# Shaping a minibinder against a RusA family nuclease

The target is a RusA family crossover junction endodeoxyribonuclease from Pseudomonadota, or possibly one domain of it.

Target sequence: MIILPHPVSANRYWRTFRNRTVRSAEANQYRKDAQFAFLLAKGQKHAGPVRVSIQFHPRTNKDGSASKMRLDIDNVIKVALDALNGLAYEDDKQIVAVSAELAGPVPHGGLTVTVEAA

Starting binder, 83 residues: QILEKMLEAYAGLSIEEQISFIYWVREKLRRMRESGDPDAPFEITEEDLKNFPSLPKFLKGFSPQEIEDFQKFMREFARRNLQ

A model of the two together, with the target as the first chain:
């Protein structure tokens, strides 16, 4: 189980440069965070098909409730899968199933990601 | 070795504490990159311990030597993997 920080919005994760979609500086930093998180999780790089499960933990408000200003779940999926590309798998085509769900809030927010052989 | 100690300590943290620990590491590594100084230390400060409550819990079972080894590991990790 890989624990990641709150994702960057997909609109800020990718940018256009000379007619190409490229990762932003924020995206590159998020992927560096993912490298360390992958090490701490004893992550394994899978050679074959994988199933990916994502839990999105929104940020906590000051009163302890979940923040209502949160990313759409499809936005979260895109960022989570890209952050683990080159770590848990080499190619997005290895992903044969994705699930994502909203989970309980935590201070600052975060992601819980599980990658399993299919 | 210090990596196994780190993995065990991290696994003992709650999800909230693990996320907080990742944010602390991110901040320290950001400072190292932005300093531009290749000799910048990865040192745990009193402000780190105060501002990141997961850090004292992570370090609870570490000896002074193990704390030093952890700091050395993190400096090498940053130098090799985050530049």
């Amino acid at each position: 189980m890989i624990i990641l920080p709150h994702p960057v919005s997909a609109n800020r994760y990718w940018r256009t440069f000379r007619n190409r979609t490229v990762r932003s500086a924020e995206a590159n930093q998020y992927r560096k965070d993912a490298q360390f998180a992958f090490l701490l999780a004893k992550g394994q790089k899978h050679a074959g098909p994988v199933r990916v499960s994502i839990q999105f933990h929104p940020r906590t408000n000051k009163d302890g409730s979940a923040s209502k200003m949160r990313l759409d779940i499809d936005n979260v999926i895109k960022v989570a899968l890209d952050a683990l590309n080159g770590l848990a798998y080499e190619d997005d085509k290895q992903i044969v199933a994705v699930s994502a769900e909203l989970a309980g809030p935590v201070p600052h927010g975060g992601l819980t990601v599980t990658v399993e052989a299919a | 070795q210090i990596l196994e100690k780190m993995l065990e300590a991290y696994a003992g943290l709650s999800i909230e504490e693990q996320i907080s620990f990742i944010y602390w590491v991110r901040e320290k590594l950001r400072r190292m990159r932005e300093s531009g100084d290749p000799d910048a230390p990865f040192e745990i400060t009193e402000e780190d311990l105060k501002n990141f409550p997961s850090l004292p819990k992570f370090l609870k079972g570490f000896s002074p030597q193990e704390i030093e080894d952890f700091q050395k590991f993190m400096r090498e990790f940053a130098r090799r993997n985050l530049q």

The target's site combines a helical face, from Gln29 to Leu40, with strands and loops carrying Ile3, Pro5 and Val106 to Gly110. The binder meets it with helices 1, 2 and 5. All structures and binding changes here are computed, not measured in a laboratory. Every swap is made in the binder and compared with the parent, the best design so far.

## 1. Phenylalanine in place of Leu3

When this swap is modeled, the complex is essentially unaffected. Both side chains reach from helix 1 to the target's Leu39, and the ring finds no new partner. Leucine stays.

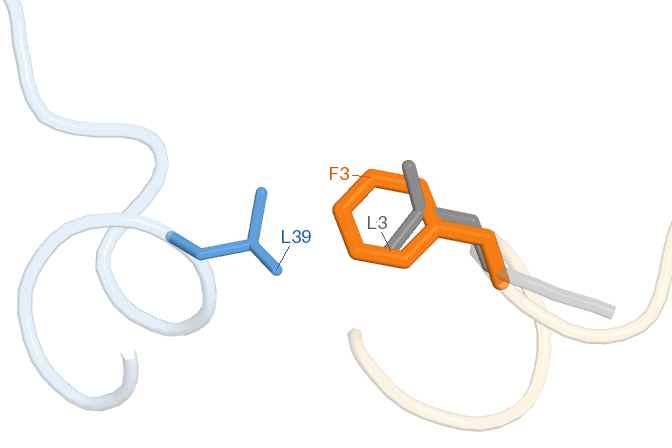
Phenylalanine (orange) replaces Leu3 (gray) beside the target's Leu39 (blue). In every panel, a dashed line is a polar contact in that particular model; the text counts only contacts that most of the models share.

## 2. Tyrosine in place of Leu82

This design is predicted to bind more tightly than the parent. Leu82, on helix 5, touches the target's Lys32 and hydrogen-bonds to it through the binder's backbone. Tyrosine gives up that bond but lies against both Gln29 and Lys32, and hydrogen-bonds to the side chain and backbone of the target's Asp33. A ring tipped with a hydroxyl appears well suited to this polar patch. Tyr82 is carried forward.

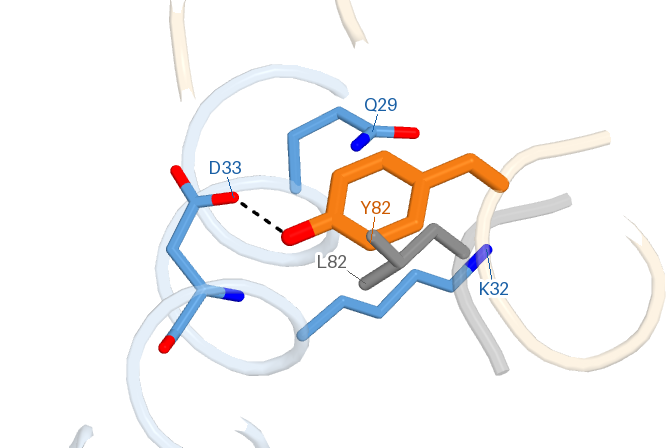
Tyrosine replaces Leu82 near the target's Gln29, Lys32 and Asp33, with the old binder laid onto the new pose.

## 3. Serine in place of Phe42, isoleucine in place of Asn81

Judged against the parent, the modeled hold on the target is far looser. Binder position 42, in a loop, has no lasting target contact with either residue. On helix 5, isoleucine touches the target's Lys32 and Gln35 but loses Asn81's backbone hydrogen bond to Lys32. That loss could matter, as could removing a phenylalanine that may support the binder's fold. The effects cannot be separated, and neither swap is kept.

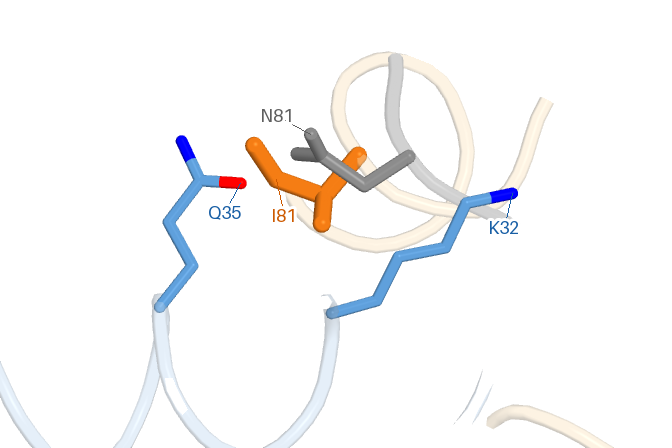
Isoleucine replaces Asn81 beside the target's Lys32 and Gln35.

## 4. Isoleucine in place of Tyr10

In the prediction, this design binds much more loosely. Both residues touch the target's Leu40 from helix 1, so the contacts do not explain the drop. A flat ring may fit here better than a branched aliphatic chain. Tyrosine stays.

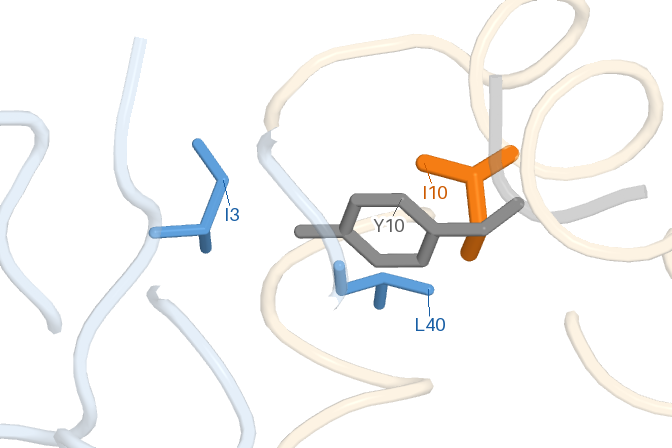
Isoleucine replaces Tyr10 near the target's Ile3 and Leu40.

## 5. Arginine in place of Met74

This swap is expected to weaken the complex greatly. Met74, on helix 5, rests against the target's Phe36, whereas arginine makes no consistent target contact. A flexible nonpolar chain suits an aromatic neighbor, and a charged group is probably costly to bury in its place. Methionine stays.

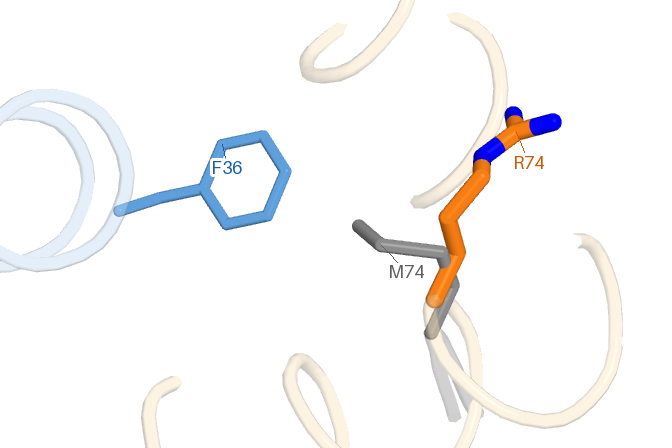
Arginine replaces Met74 near the target's Phe36.

## 6. Phenylalanine in place of Leu7

The modeled variant engages the target about as strongly as the parent. Leu7, on helix 1, touches the target's Leu40 and Lys42, and phenylalanine adds Leu39. More nonpolar contact apparently earns nothing here, so the parent stands.

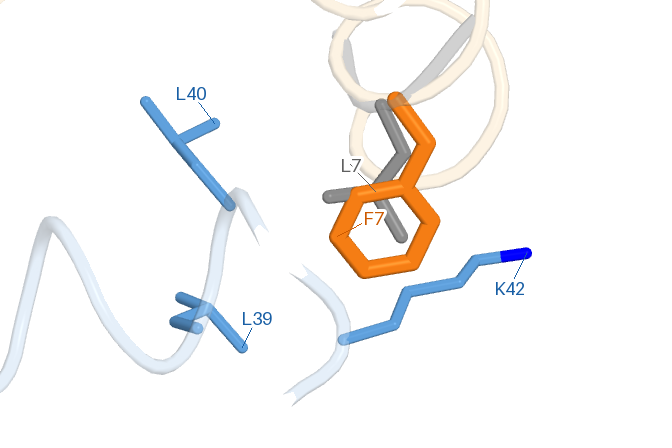
Phenylalanine replaces Leu7 beside the target's Leu39, Leu40 and Lys42.

## 7. Leucine in place of Gln18

Modeling this swap destabilizes the complex. Both residues touch the target's Ile3 from helix 2, and the contacts offer no clear cause. Glutamine's amide may suit a partly exposed position, even beside a hydrophobic partner. It is retained.

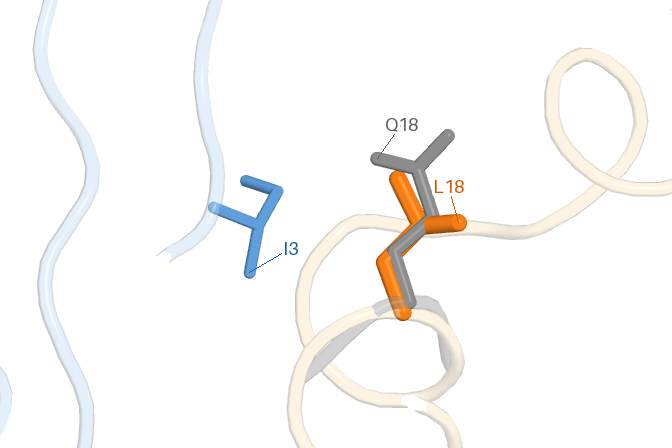
Leucine replaces Gln18 beside the target's Ile3.

## 8. Methionine in place of Leu7, phenylalanine in place of Ile22

This pair probably binds more loosely than the parent, by the prediction. Methionine keeps leucine's contacts and adds the target's Leu39. Ile22, on helix 2, bridges the target's Ile3, Pro5 and Ala37; phenylalanine keeps Ala37 but trades the others for Phe36 and Leu40. Losing that bridge is a plausible cause, though neither swap is tested alone. Both are dropped.

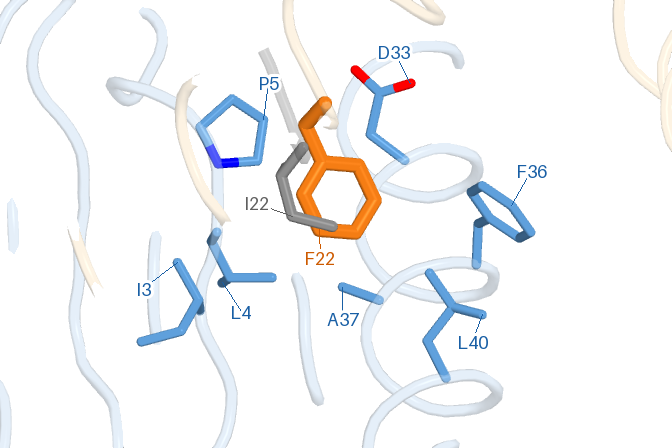
Phenylalanine replaces Ile22 among the target's Ile3, Pro5, Phe36, Ala37 and Leu40.

## 9. Phenylalanine in place of Tyr23

The predicted hold is neither firmer nor looser than the parent's. Either ring lies against the target's His108 from helix 2, suggesting that the hydroxyl contributes little. Tyrosine stays.

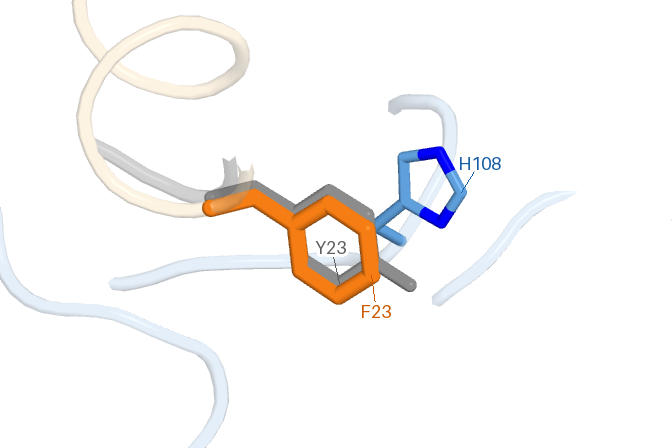
Phenylalanine replaces Tyr23 beside the target's His108.

## 10. Methionine in place of Phe21

This design is computed to bind more loosely. Phe21, on helix 2, touches the target's Leu40, while methionine has no steady partner on the target. The binder's Met6 also loses the target's Phe36. The rigid ring may both cover Leu40 and brace neighboring side chains, and it is retained.

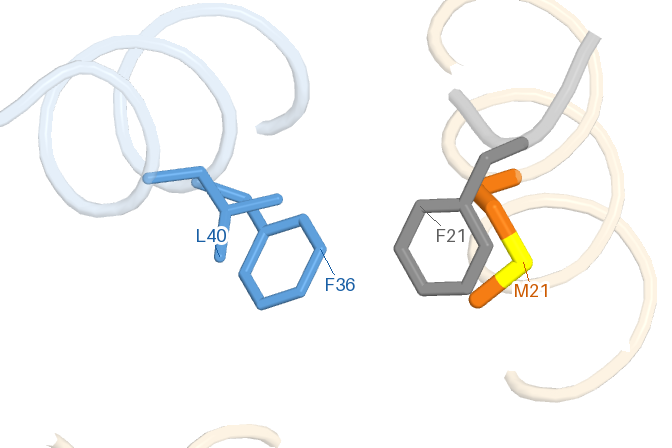
Methionine replaces Phe21 near the target's Phe36 and Leu40.

## 11. Glutamine in place of Leu7

This swap is expected to strengthen the complex. Glutamine preserves leucine's contacts with the target's Leu40 and Lys42 and adds a hydrogen bond to the backbone of Leu39. Nearby, the binder's Met6 and Tyr10 gain the target's Leu40 and Ala41, respectively. Since phenylalanine also reaches Leu39 without benefit, the amide's bond near the end of the target helix is the likely advantage. Gln7 joins the parent.

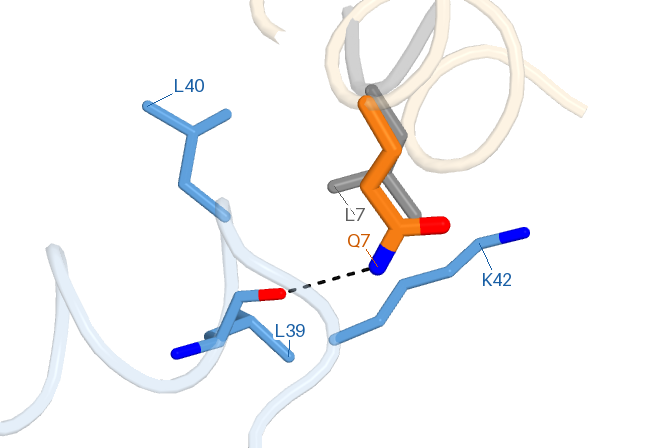
Glutamine replaces Leu7 beside the target's Leu39, Leu40 and Lys42.

## 12. Arginine in place of Tyr23

The variant is predicted to engage the target as strongly as the parent does. Arginine keeps tyrosine's contact with the target's His108 and adds a hydrogen bond to it. An exposed bond may gain little over bonding to water. The parent is unchanged.

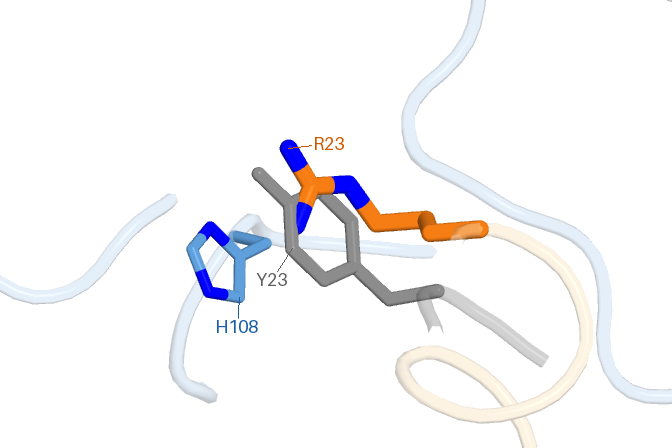
Arginine replaces Tyr23 beside the target's His108.

## 13. Histidine in place of Tyr10, threonine in place of Asn81

When these swaps are modeled together, the complex is stabilized. Histidine keeps the target's Leu40 and exchanges Ala41 for Ile3, linking helix and strand with a smaller flat ring. Threonine touches the target's Lys32, as asparagine does. Along helix 5, the binder's Phe77 gains the target's Gln35 and Leu39, and Tyr82 recovers its bond to the backbone of the target's Asp33. Neither swap can take the credit alone, and both are carried forward.

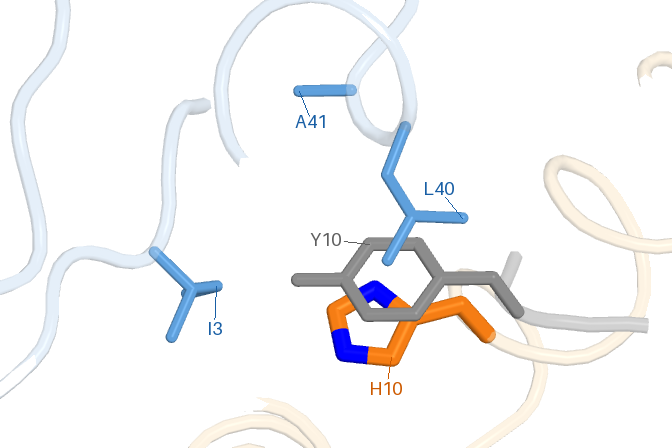
Histidine replaces Tyr10 near the target's Ile3, Leu40 and Ala41.

## 14. Serine in place of Tyr23, leucine in place of Phe73

The prediction puts this design below the parent in binding strength. Serine still touches the target's His108, but leucine, on helix 5, loses Phe73's contact with the target's Leu39. The binder's Phe77 loses Leu39 too. Uncovering that leucine may be the cost, although the small serine could share responsibility. Neither swap is kept.

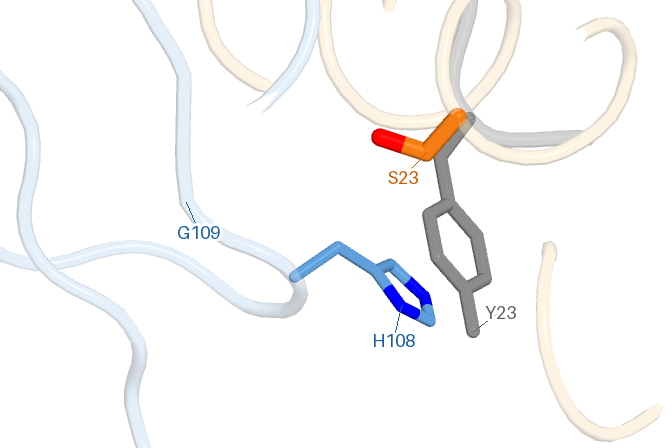
Serine replaces Tyr23 near the target's His108 and Gly109.

## 15. Threonine in place of Ile22, histidine in place of Tyr23

Against the parent, the computed hold is looser. Threonine hydrogen-bonds to the backbone of the target's Ile3 and touches Ile3, Leu4 and Pro5, but gives up isoleucine's contacts with Phe36 and Ala37. Histidine stays against the target's His108 and adds a hydrogen bond. The new bonds seemingly cannot repay the lost nonpolar contact, though the swaps are not separated. Both are dropped.

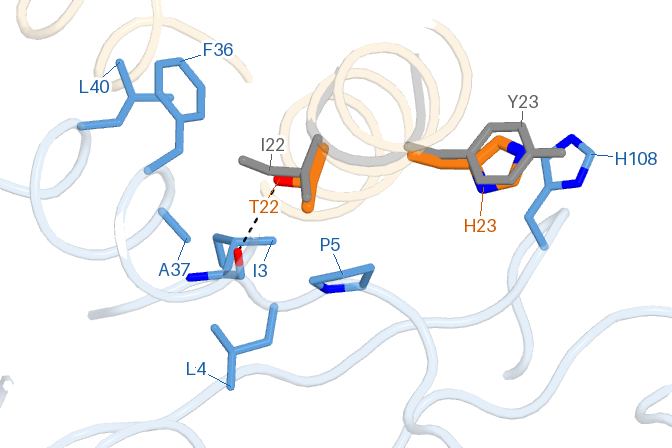
Threonine and histidine replace Ile22 and Tyr23 near the target's Ile3, Pro5, Phe36, Ala37 and His108.

## 16. Lysine in place of Arg26

This design is predicted to bind much like the parent. Both side chains extend from helix 2 to the target's Pro5 and Asp33, and either long, positive residue seems to suit that acidic neighborhood. Arginine stays.

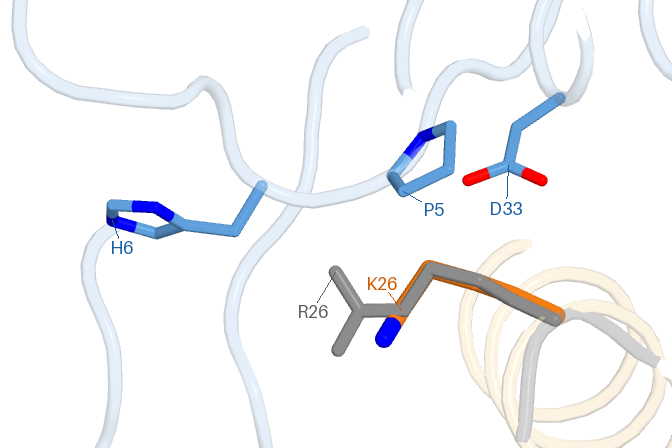
Lysine replaces Arg26 near the target's Pro5, His6 and Asp33.

## 17. Lysine in place of Arg33

This swap is expected to leave binding essentially unchanged. Lysine, on helix 2, preserves arginine's hydrogen bond to the target's Gln29 but brings its charge close to the target's Lys32. A new salt bridge between the binder's Arg30 and the target's Asp33 may offset that repulsion. The parent stands.

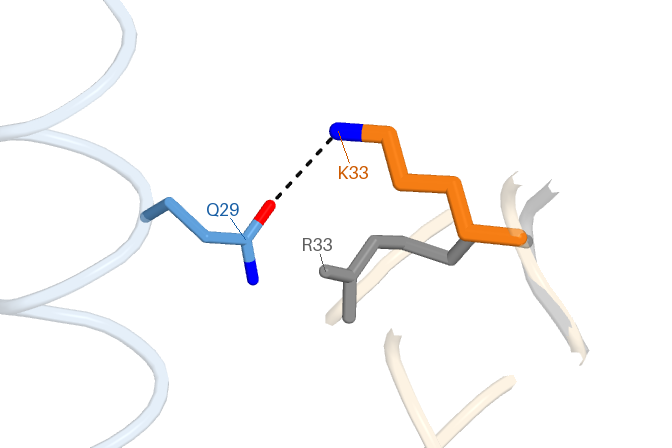
Lysine replaces Arg33 beside the target's Gln29.

## What the target asks of a binder

The best design overall is design 13, carrying Gln7, His10, Thr81 and Tyr82. It is predicted to bind far better than the starting binder, with a confidently modeled interface.

Final sequence: QILEKMQEAHAGLSIEEQISFIYWVREKLRRMRESGDPDAPFEITEEDLKNFPSLPKFLKGFSPQEIEDFQKFMREFARRTYQ

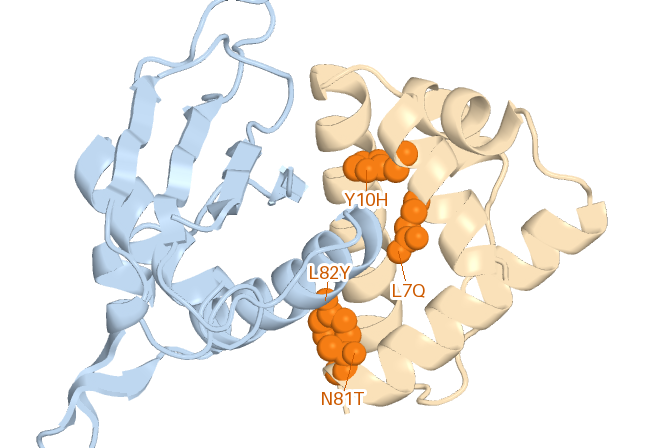
The final complex shows the target in pale blue and the binder in pale orange, with side chains that differ from the start as orange spheres.

The predictions favor nonpolar cover for the target's Phe36, Leu39 and Leu40, supplied by the binder's Phe21, Met74 and probably Phe73. Isoleucine at binder position 22 spans the target's helix and its Ile3 and Pro5, and both designs that replace it fare worse, each with a second swap.

Around this core, the predictions favor polar groups with specific partners: Gln7 for the backbone of the target's Leu39, and Tyr82 for the target's Asp33. They also prefer glutamine to leucine at binder position 18 and a flat ring at 10, with histidine favored in company with Thr81. Binder position 3 accepts leucine or phenylalanine, 23 accepts tyrosine, phenylalanine or arginine, and 26 and 33 accept arginine or lysine.

The swaps to avoid, on these predictions, are arginine at 74, isoleucine at 10, methionine at 21, and serine at 42 paired with isoleucine at 81. Extra bulk or an extra hydrogen bond is no reliable gain, especially when existing nonpolar contacts are given up.